# Substitutions in a nanobody designed against cobalamin adenosyltransferase

The target was cobalamin adenosyltransferase from a candidate phylum of bacteria.

Target sequence: MIMLTNKIAKVAIEDAQKEAEGLGIKISIAVVDEHGIIVNLAKMDGAFVVSPEFAYQKAYTSATLGLPTADIAKYSIPGSPYYNIVNILPGKLTTIEGGLPVIIDGNVVGGVGVGGSSDVTQDTLCAKKAVEILKAHIK

Starting nanobody, numbered sequentially along the chain: QVQLQESGGGLVQPGGSLRLSCAASGDVRDIALMGWYRQSPGKQRELVATILRNGATYHVYSVKGRFTISRENAKNAWYLQMNSLKPEDTGVYYCHALLRSLRHSWGQGTQVTVSS

Computed backbone of the complex, before any changes:
Amino acid sequence: MIMLTNKIAKVAIEDAQKEAEGLGIKISIAVVDEHGIIVNLAKMDGAFVVSPEFAYQKAYTSATLGLPTADIAKYSIPGSPYYNIVNILPGKLTTIEGGLPVIIDGNVVGGVGVGGSSDVTQDTLCAKKAVEILKAHIK
Amino acid sequence: QVQLQESGGGLVQPGGSLRLSCAASGDVRDIALMGWYRQSPGKQRELVATILRNGATYHVYSVKGRFTISRENAKNAWYLQMNSLKPEDTGVYYCHALLRSLRHSWGQGTQVTVSS
Repeated sequence: MIMLTNKIAKVAIEDAQKEAEGLGIKISIAVVDEHGIIVNLAKMDGAFVVSPEFAYQKAYTSATLGLPTADIAKYSIPGSPYYNIVNILPGKLTTIEGGLPVIIDGNVVGGVGVGGSSDVTQDTLCAKKAVEILKAHIK
Repeated sequence: QVQLQESGGGLVQPGGSLRLSCAASGDVRDIALMGWYRQSPGKQRELVATILRNGATYHVYSVKGRFTISRENAKNAWYLQMNSLKPEDTGVYYCHALLRSLRHSWGQGTQVTVSS
């Protein structure tokens, strides 16, 4: 049974877009379920054309690995077991910061990805806002 | 902590099949990624196949079509079905887990020998 609905995802996306407006940036944001299936995705007017795809990849990665995308980057360095992890599912996995898992009681229920800013830490701030809203509504 | 225990290795003729098993115990919900690695004589350990939490799989080119990674969630078990085995598949096969704590867990390794 999936508690992460399109209606809840829409609320989370709207709050993340409000965060982006306060930061002076334009984003794309994706919310996926625990399997990496898109629940909702939105591109703010004027966000970079490629940003929806980046948002999707960040959401997919964080949901299916259960980790922030920034943390996964440690495995993309030479000498680590998965130094080329993005190559195992091209177009699905990324180590670029801005993806966060949604975890309820230790269970991954989905993922959020934000793309489109020149500063990926701002992408993460927007993603954190969405995760906060999702966790509040899924309970 | 996650502990991994492998089984199913052995001696097999070229063209034969083996099924490797990996049983996980401990904090299995901490597993972010599972994979099989192998170490051939004189070479470094290399990725063979991996499986994500959503069931998506990847197999390196040299084994694609011959090997299949899978899992059985009810048993916390992962498998590597190895068909059409070749002498170059000889080596020690390791089950590997990447944990959400960013730590690695490795099994003890199981020997696969394909005699020509």

All structures and all shifts in binding described here were predicted by computation, and none was checked by experiment.

1. The first round tested N54T+L98G. Binder N54, in CDR2, had hydrogen-bonded to target Y60 and the H35 backbone while resting against H35 and T64. Binder L98, in CDR3, had touched target Y75. The result was a large predicted loss. The variant could not be placed reliably, so its contacts were unknown, but a shorter polar group and the removal of the leucine side chain could both have hurt.

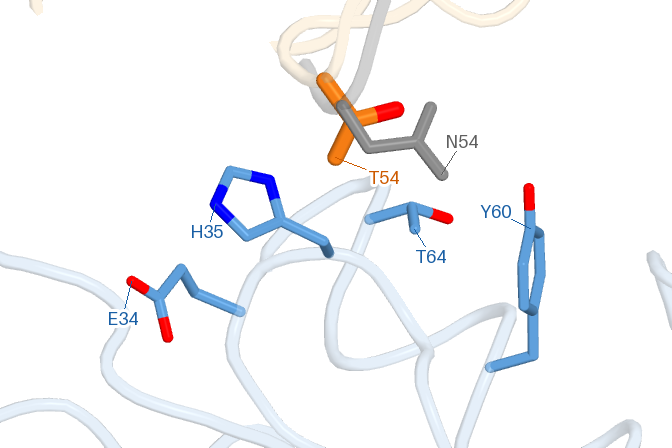
N54T near target E34, H35, Y60 and T64, with the old side chain in gray, the new one in orange and target residues in blue. Throughout, dashed lines are the polar contacts of just the one model drawn; the discussion ignores those that don't recur across predictions.

2. N54Q+L98M changed the same binder residues, which had met target H35, Y60, T64 and Y75. It underperformed the parent sequence by a wide margin in silico, again without a dependable pose. Glutamine keeps the amide of asparagine but holds it farther out, so reach may have mattered, although the methionine could also have been responsible.

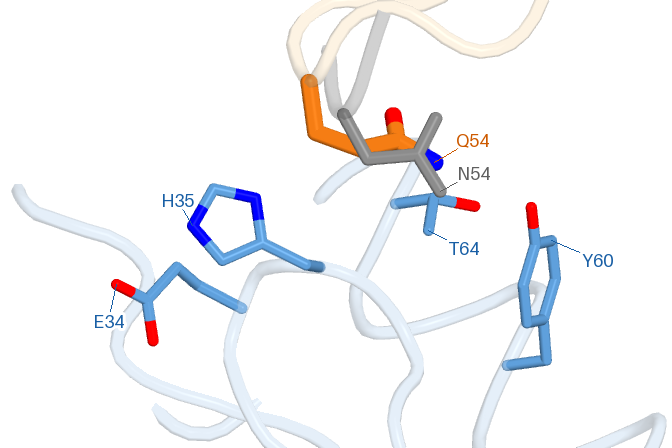
N54Q beside target E34, H35, Y60 and T64.

3. N54Y+H96S replaced the hydrogen-bonding asparagine together with a CDR3 histidine that had lain against target Y82. Predicted binding fell sharply. No trustworthy complex emerged, but tyrosine may have been too bulky for the asparagine's site, or serine too small to reach the target's ring.

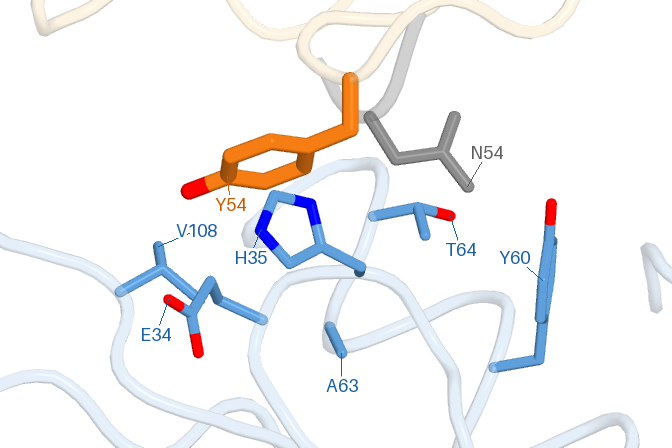
N54Y among target E34, H35, Y60, A63, T64 and V108.

4. L52W+L99E altered a CDR2 leucine that had nestled against target L89 and L93, and a CDR3 leucine with no lasting target contact. A large predicted loss followed, and the binding mode was uncertain. Crowding of the hydrophobic patch by tryptophan was one possible cause, though an indirect effect of the new charge could not be excluded.

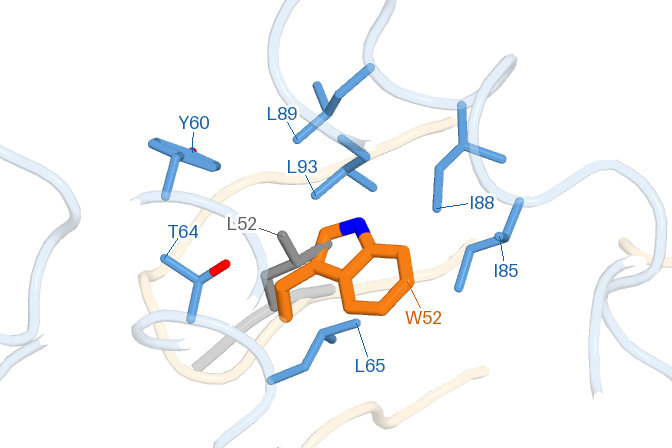
L52W overlaid on the parent's pose, with target Y60, T64, L65, I85, I88, L89 and L93.

5. N54A+H96L removed the binder amide that had bonded to target H35 and Y60, and the ring that had met target Y82. The variant underperformed in silico, though less severely than the earlier ones. Its pose was unresolved. Alanine cannot form side-chain hydrogen bonds, which plausibly contributed, but the milder loss could not be assigned to either substitution.

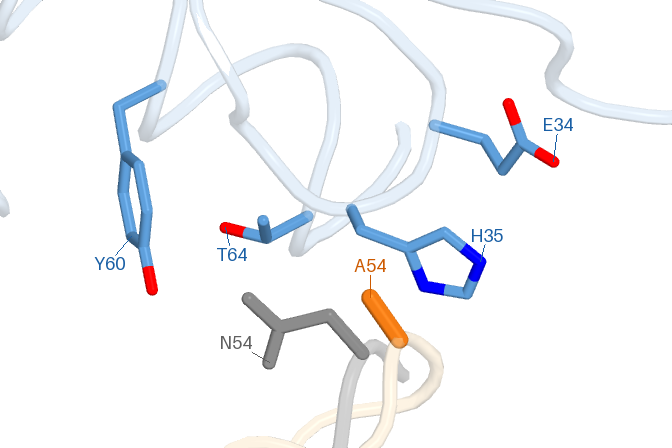
N54A with target E34, H35, Y60 and T64.

6. A32S+Y58G changed a CDR1 alanine that had touched target L65 and a CDR2 tyrosine that had leaned on target I88. It produced a large predicted gain and became the parent sequence. The new serine hydrogen-bonded to the target L65 backbone, while the glycine only grazed target I88 and L89. Binder L47 now reached target I88, and binder L52 met target Y60 and T64. Binder R29, R53 and R100 gave up contacts with target D105, V108 and G66, respectively. The small hydroxyl may have anchored CDR1, and removing the ring may have let neighboring residues settle closer, but the effects were not separated.

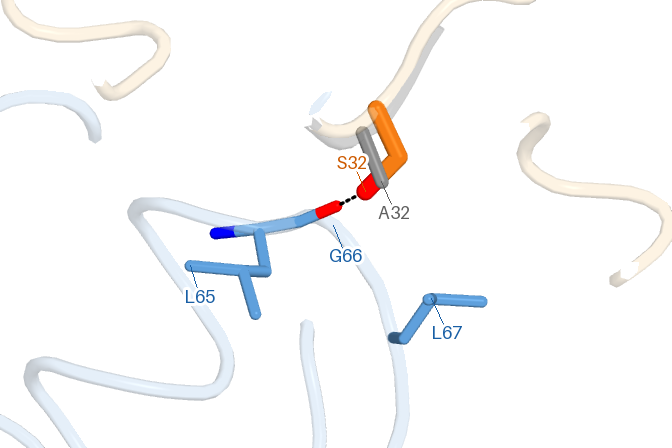
A32S next to target L65, G66 and L67.

7. N54H+T57M lay entirely in CDR2, where the asparagine had retained its bonds to target H35 and Y60 and the threonine had only brushed target L89. In silico, the pair greatly underperformed the new parent sequence and yielded no reliable pose. Histidine can form hydrogen bonds, but its ring may not have reproduced the amide's geometry. The methionine's share was unknown.

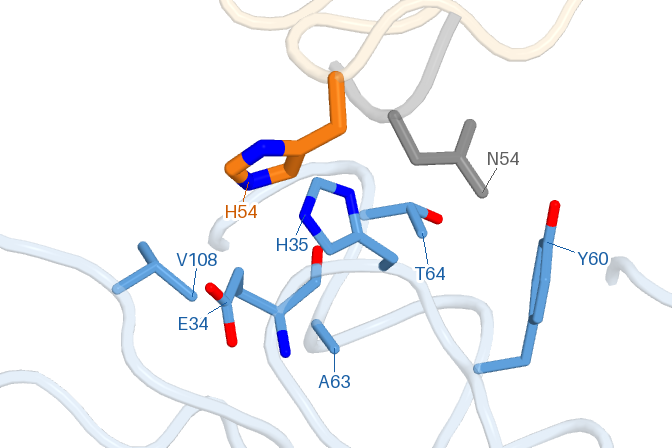
N54H among target E34, H35, Y60, A63, T64 and V108.

8. A97I+R103E changed two CDR3 residues: the alanine had scarcely reached target Y82, and the arginine had held no steady contact. The variant strongly outperformed the parent sequence in silico, and both substitutions were carried forward. Neither new side chain engaged the target more than its predecessor. Elsewhere, binder S32 gained contact with target L67, and binder V60 with target I88. Binder R100 moved its hydrogen bond from the backbone of target G106 to that of G66, and binder L102 stopped packing against target Y75. Loop shape or overall charge may have played a part, but the contacts did not explain the gain.

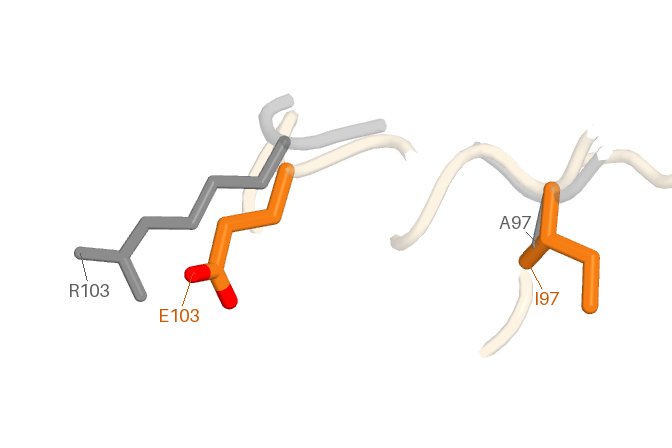
A97I+R103E, with no target residue close enough to be drawn.

9. Next came L33M+R53F. Binder L33, in CDR1, had fitted against target L65, Y82 and I85. Binder R53, in CDR2, had lain along target T64, L65 and V108, with a backbone-to-backbone hydrogen bond to T64. The predicted loss was large. Methionine no longer reached target I85, and phenylalanine kept the backbone bond but lost the packing against target T64. Binder T50, L52 and N54 also shed contacts, although L52 gained target L65, suggesting that CDR2 sat less snugly overall.

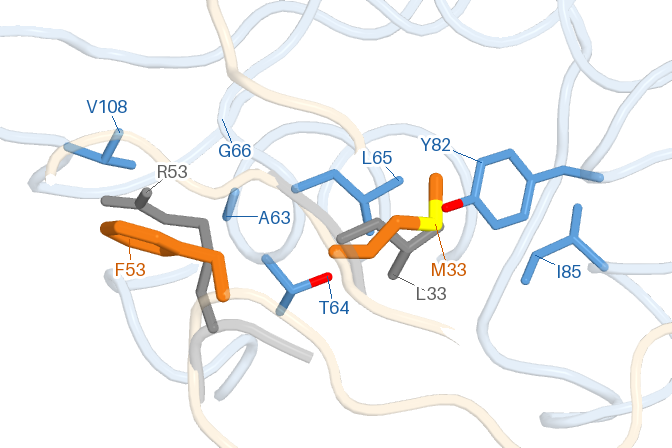
L33M+R53F with target A63, T64, L65, G66, Y82, I85 and V108.

10. T50H+T57V replaced two CDR2 threonines, the first seated against target I85 and I88, the second at the edge of target L89. The pair fell far below the parent sequence in silico. Histidine retained only target I88, and valine remained peripheral. Binder L47 lost target I85, and binder L52 lost target L89, as might be expected if the larger polar ring had pushed the hydrophobic surfaces apart.

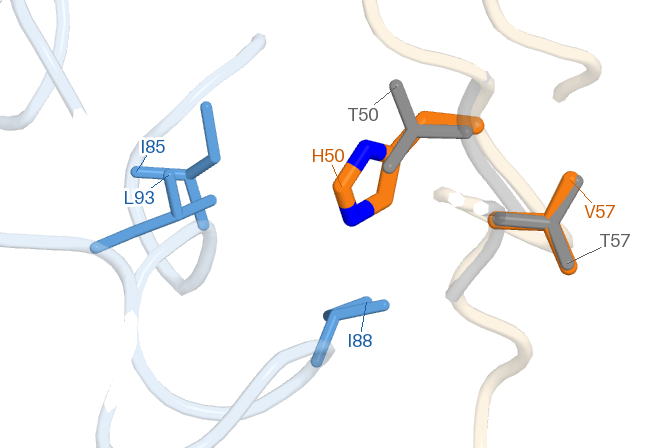
T50H+T57V near target I85, I88 and L93.

11. N54G+I97F removed the binder side chain that had engaged target H35, Y60 and T64, and enlarged a CDR3 residue that had skimmed target Y82. This brought a large predicted loss. Glycine hydrogen-bonded through its backbone to target H35 and T64 but made no bond to Y60, while phenylalanine stayed marginal. Binder L47, T50 and L52 each lost some packing, despite new contacts for L52 and L102. Backbone bonds apparently did not make up for the amide, though the phenylalanine may also have disturbed its loop.

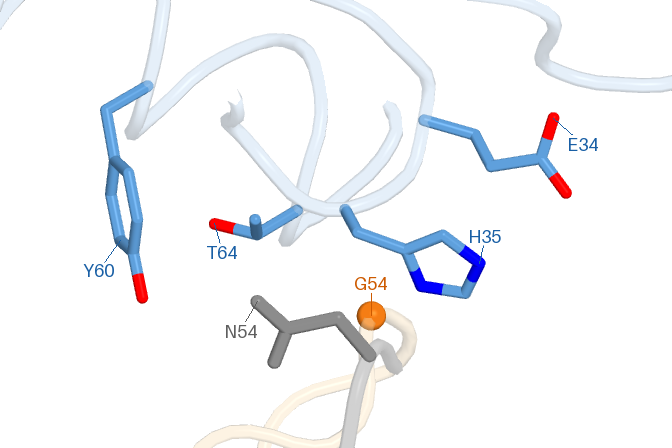
N54G beside target E34, H35, Y60 and T64.

12. S32M+G58Y replaced the serine that had bonded to the target L65 backbone and touched L67, and restored tyrosine where glycine had grazed target I88 and L89. Computed binding dropped steeply, and no credible pose was found. Methionine lacks the hydroxyl and tyrosine returns the bulk, so the loss was consistent with either explanation offered for round 6.

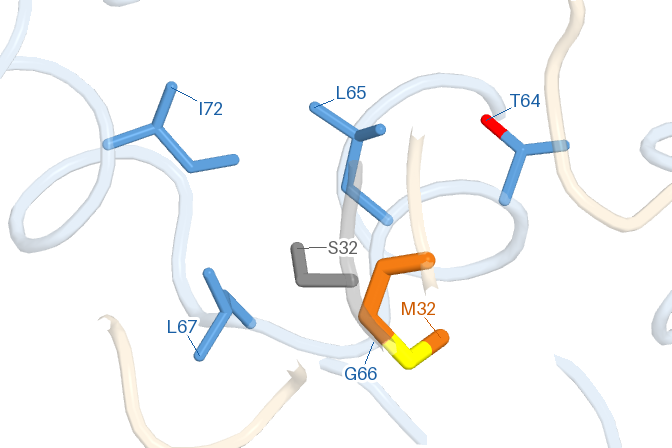
S32M with target T64, L65, G66, L67 and I72.

13. R100W+L102Y put two aromatic residues into CDR3. The arginine had bonded to the target G66 backbone and touched G66 and V108. The leucine had rested on target L67 and D71, with its backbone bonded to Y75. The variant underperformed in silico. Tryptophan bonded to the target L65 backbone and covered G66, L67 and V108, while tyrosine kept the leucine's contacts and added a hydrogen bond to target D71. However, binder R53 lost its bond to target T64 and its contact with L65, and binder L52 lost target L93. The cost in CDR2 may have outweighed the local additions.

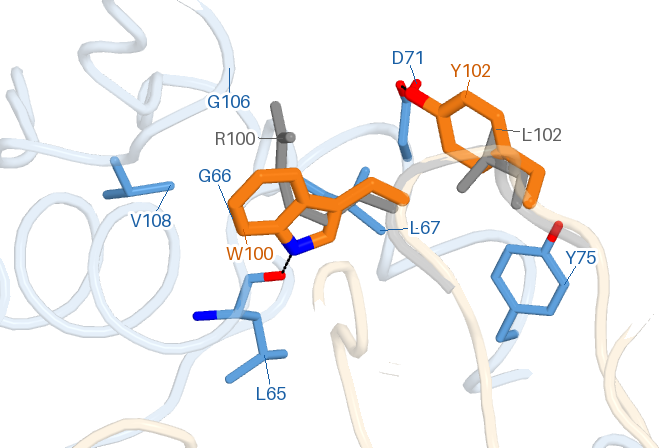
R100W+L102Y with target L65, G66, L67, D71, Y75, G106 and V108.

14. L33I+G58L changed the binder leucine that had met target L65, Y82 and I85, and the glycine at the fringe of target I88 and L89. A large predicted loss resulted. The new leucine made real contact with I88 and L89, but binder I33, L47 and T50 all failed to reach target I85, and binder L52 lost target Y60. Either isoleucine's branching near the backbone or the added bulk at position 58 could have unseated this cluster.

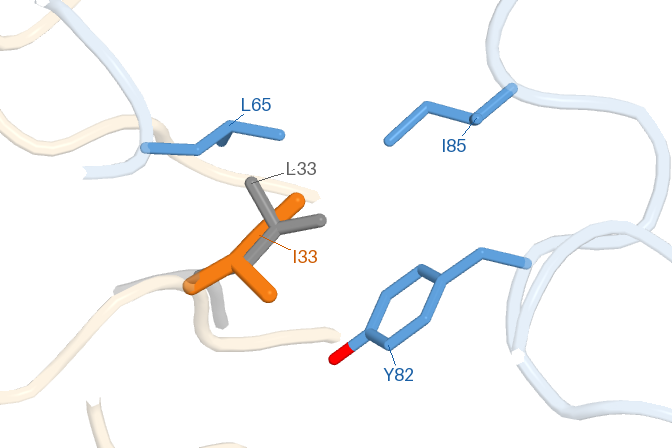
L33I against target L65, Y82 and I85.

15. G58A+L102T added a methyl group beside target I88 and L89 and shortened the CDR3 leucine that had rested on target L67 and D71. The outcome was a predicted loss. Alanine contacted both I88 and L89. Threonine kept the backbone bond to target Y75 and lay against that residue, but left L67 and D71. Binder S32, L47 and L52 lost target L67, I85 and L89, respectively. Once more, new local packing seemed to come at the expense of existing contacts.

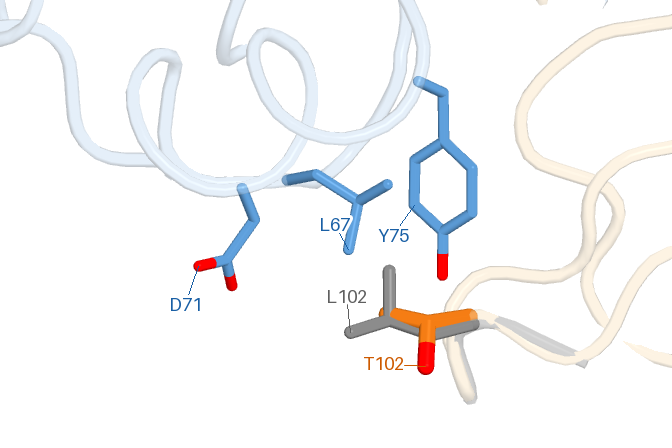
L102T near target L67, D71 and Y75.

The best design was the parent sequence established in round 8, carrying A32S+Y58G+A97I+R103E. It far outperformed the starting nanobody in silico, and its interface was modelled with confidence.

Final sequence: QVQLQESGGGLVQPGGSLRLSCAASGDVRDISLMGWYRQSPGKQRELVATILRNGATGHVYSVKGRFTISRENAKNAWYLQMNSLKPEDTGVYYCHILLRSLEHSWGQGTQVTVSS

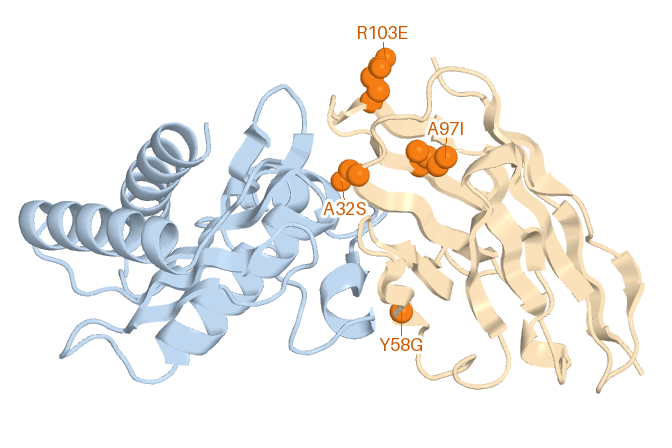
The final complex, with the target in pale blue, the binder in pale orange and side chains that differ from the start as orange spheres.

Against this target, the predictions favored a close fit between binder L33, L47, T50, L52 and V60 and the hydrophobic surface formed by target L65, Y82, I85, I88, L89 and L93. Beside it, they favored compact hydrogen-bonding side chains: binder S32 for the target L65 backbone, and binder N54 for target H35 and Y60. Binder R53 and R100 supplied long side chains along target T64 to G66 and V108, and binder L102 covered target L67 and D71. The rings and hydrophobic groups of binder Y37, H96, L98, H104 and W106 engaged target Y75, P81 and Y82.

The predictions also favored glycine at binder position 58 and the pair I97 and E103, although these made little or no direct contact. They disfavored every variant that replaced binder N54 or L33, returned a side chain to position 58, or put a ring at 50, 52, 53, 100 or 102. Because substitutions always came in pairs, each single-position preference remained an inference. Overall, the predictions favored preserving the fit of CDR2 and the packing around target I85 over adding contacts with larger side chains.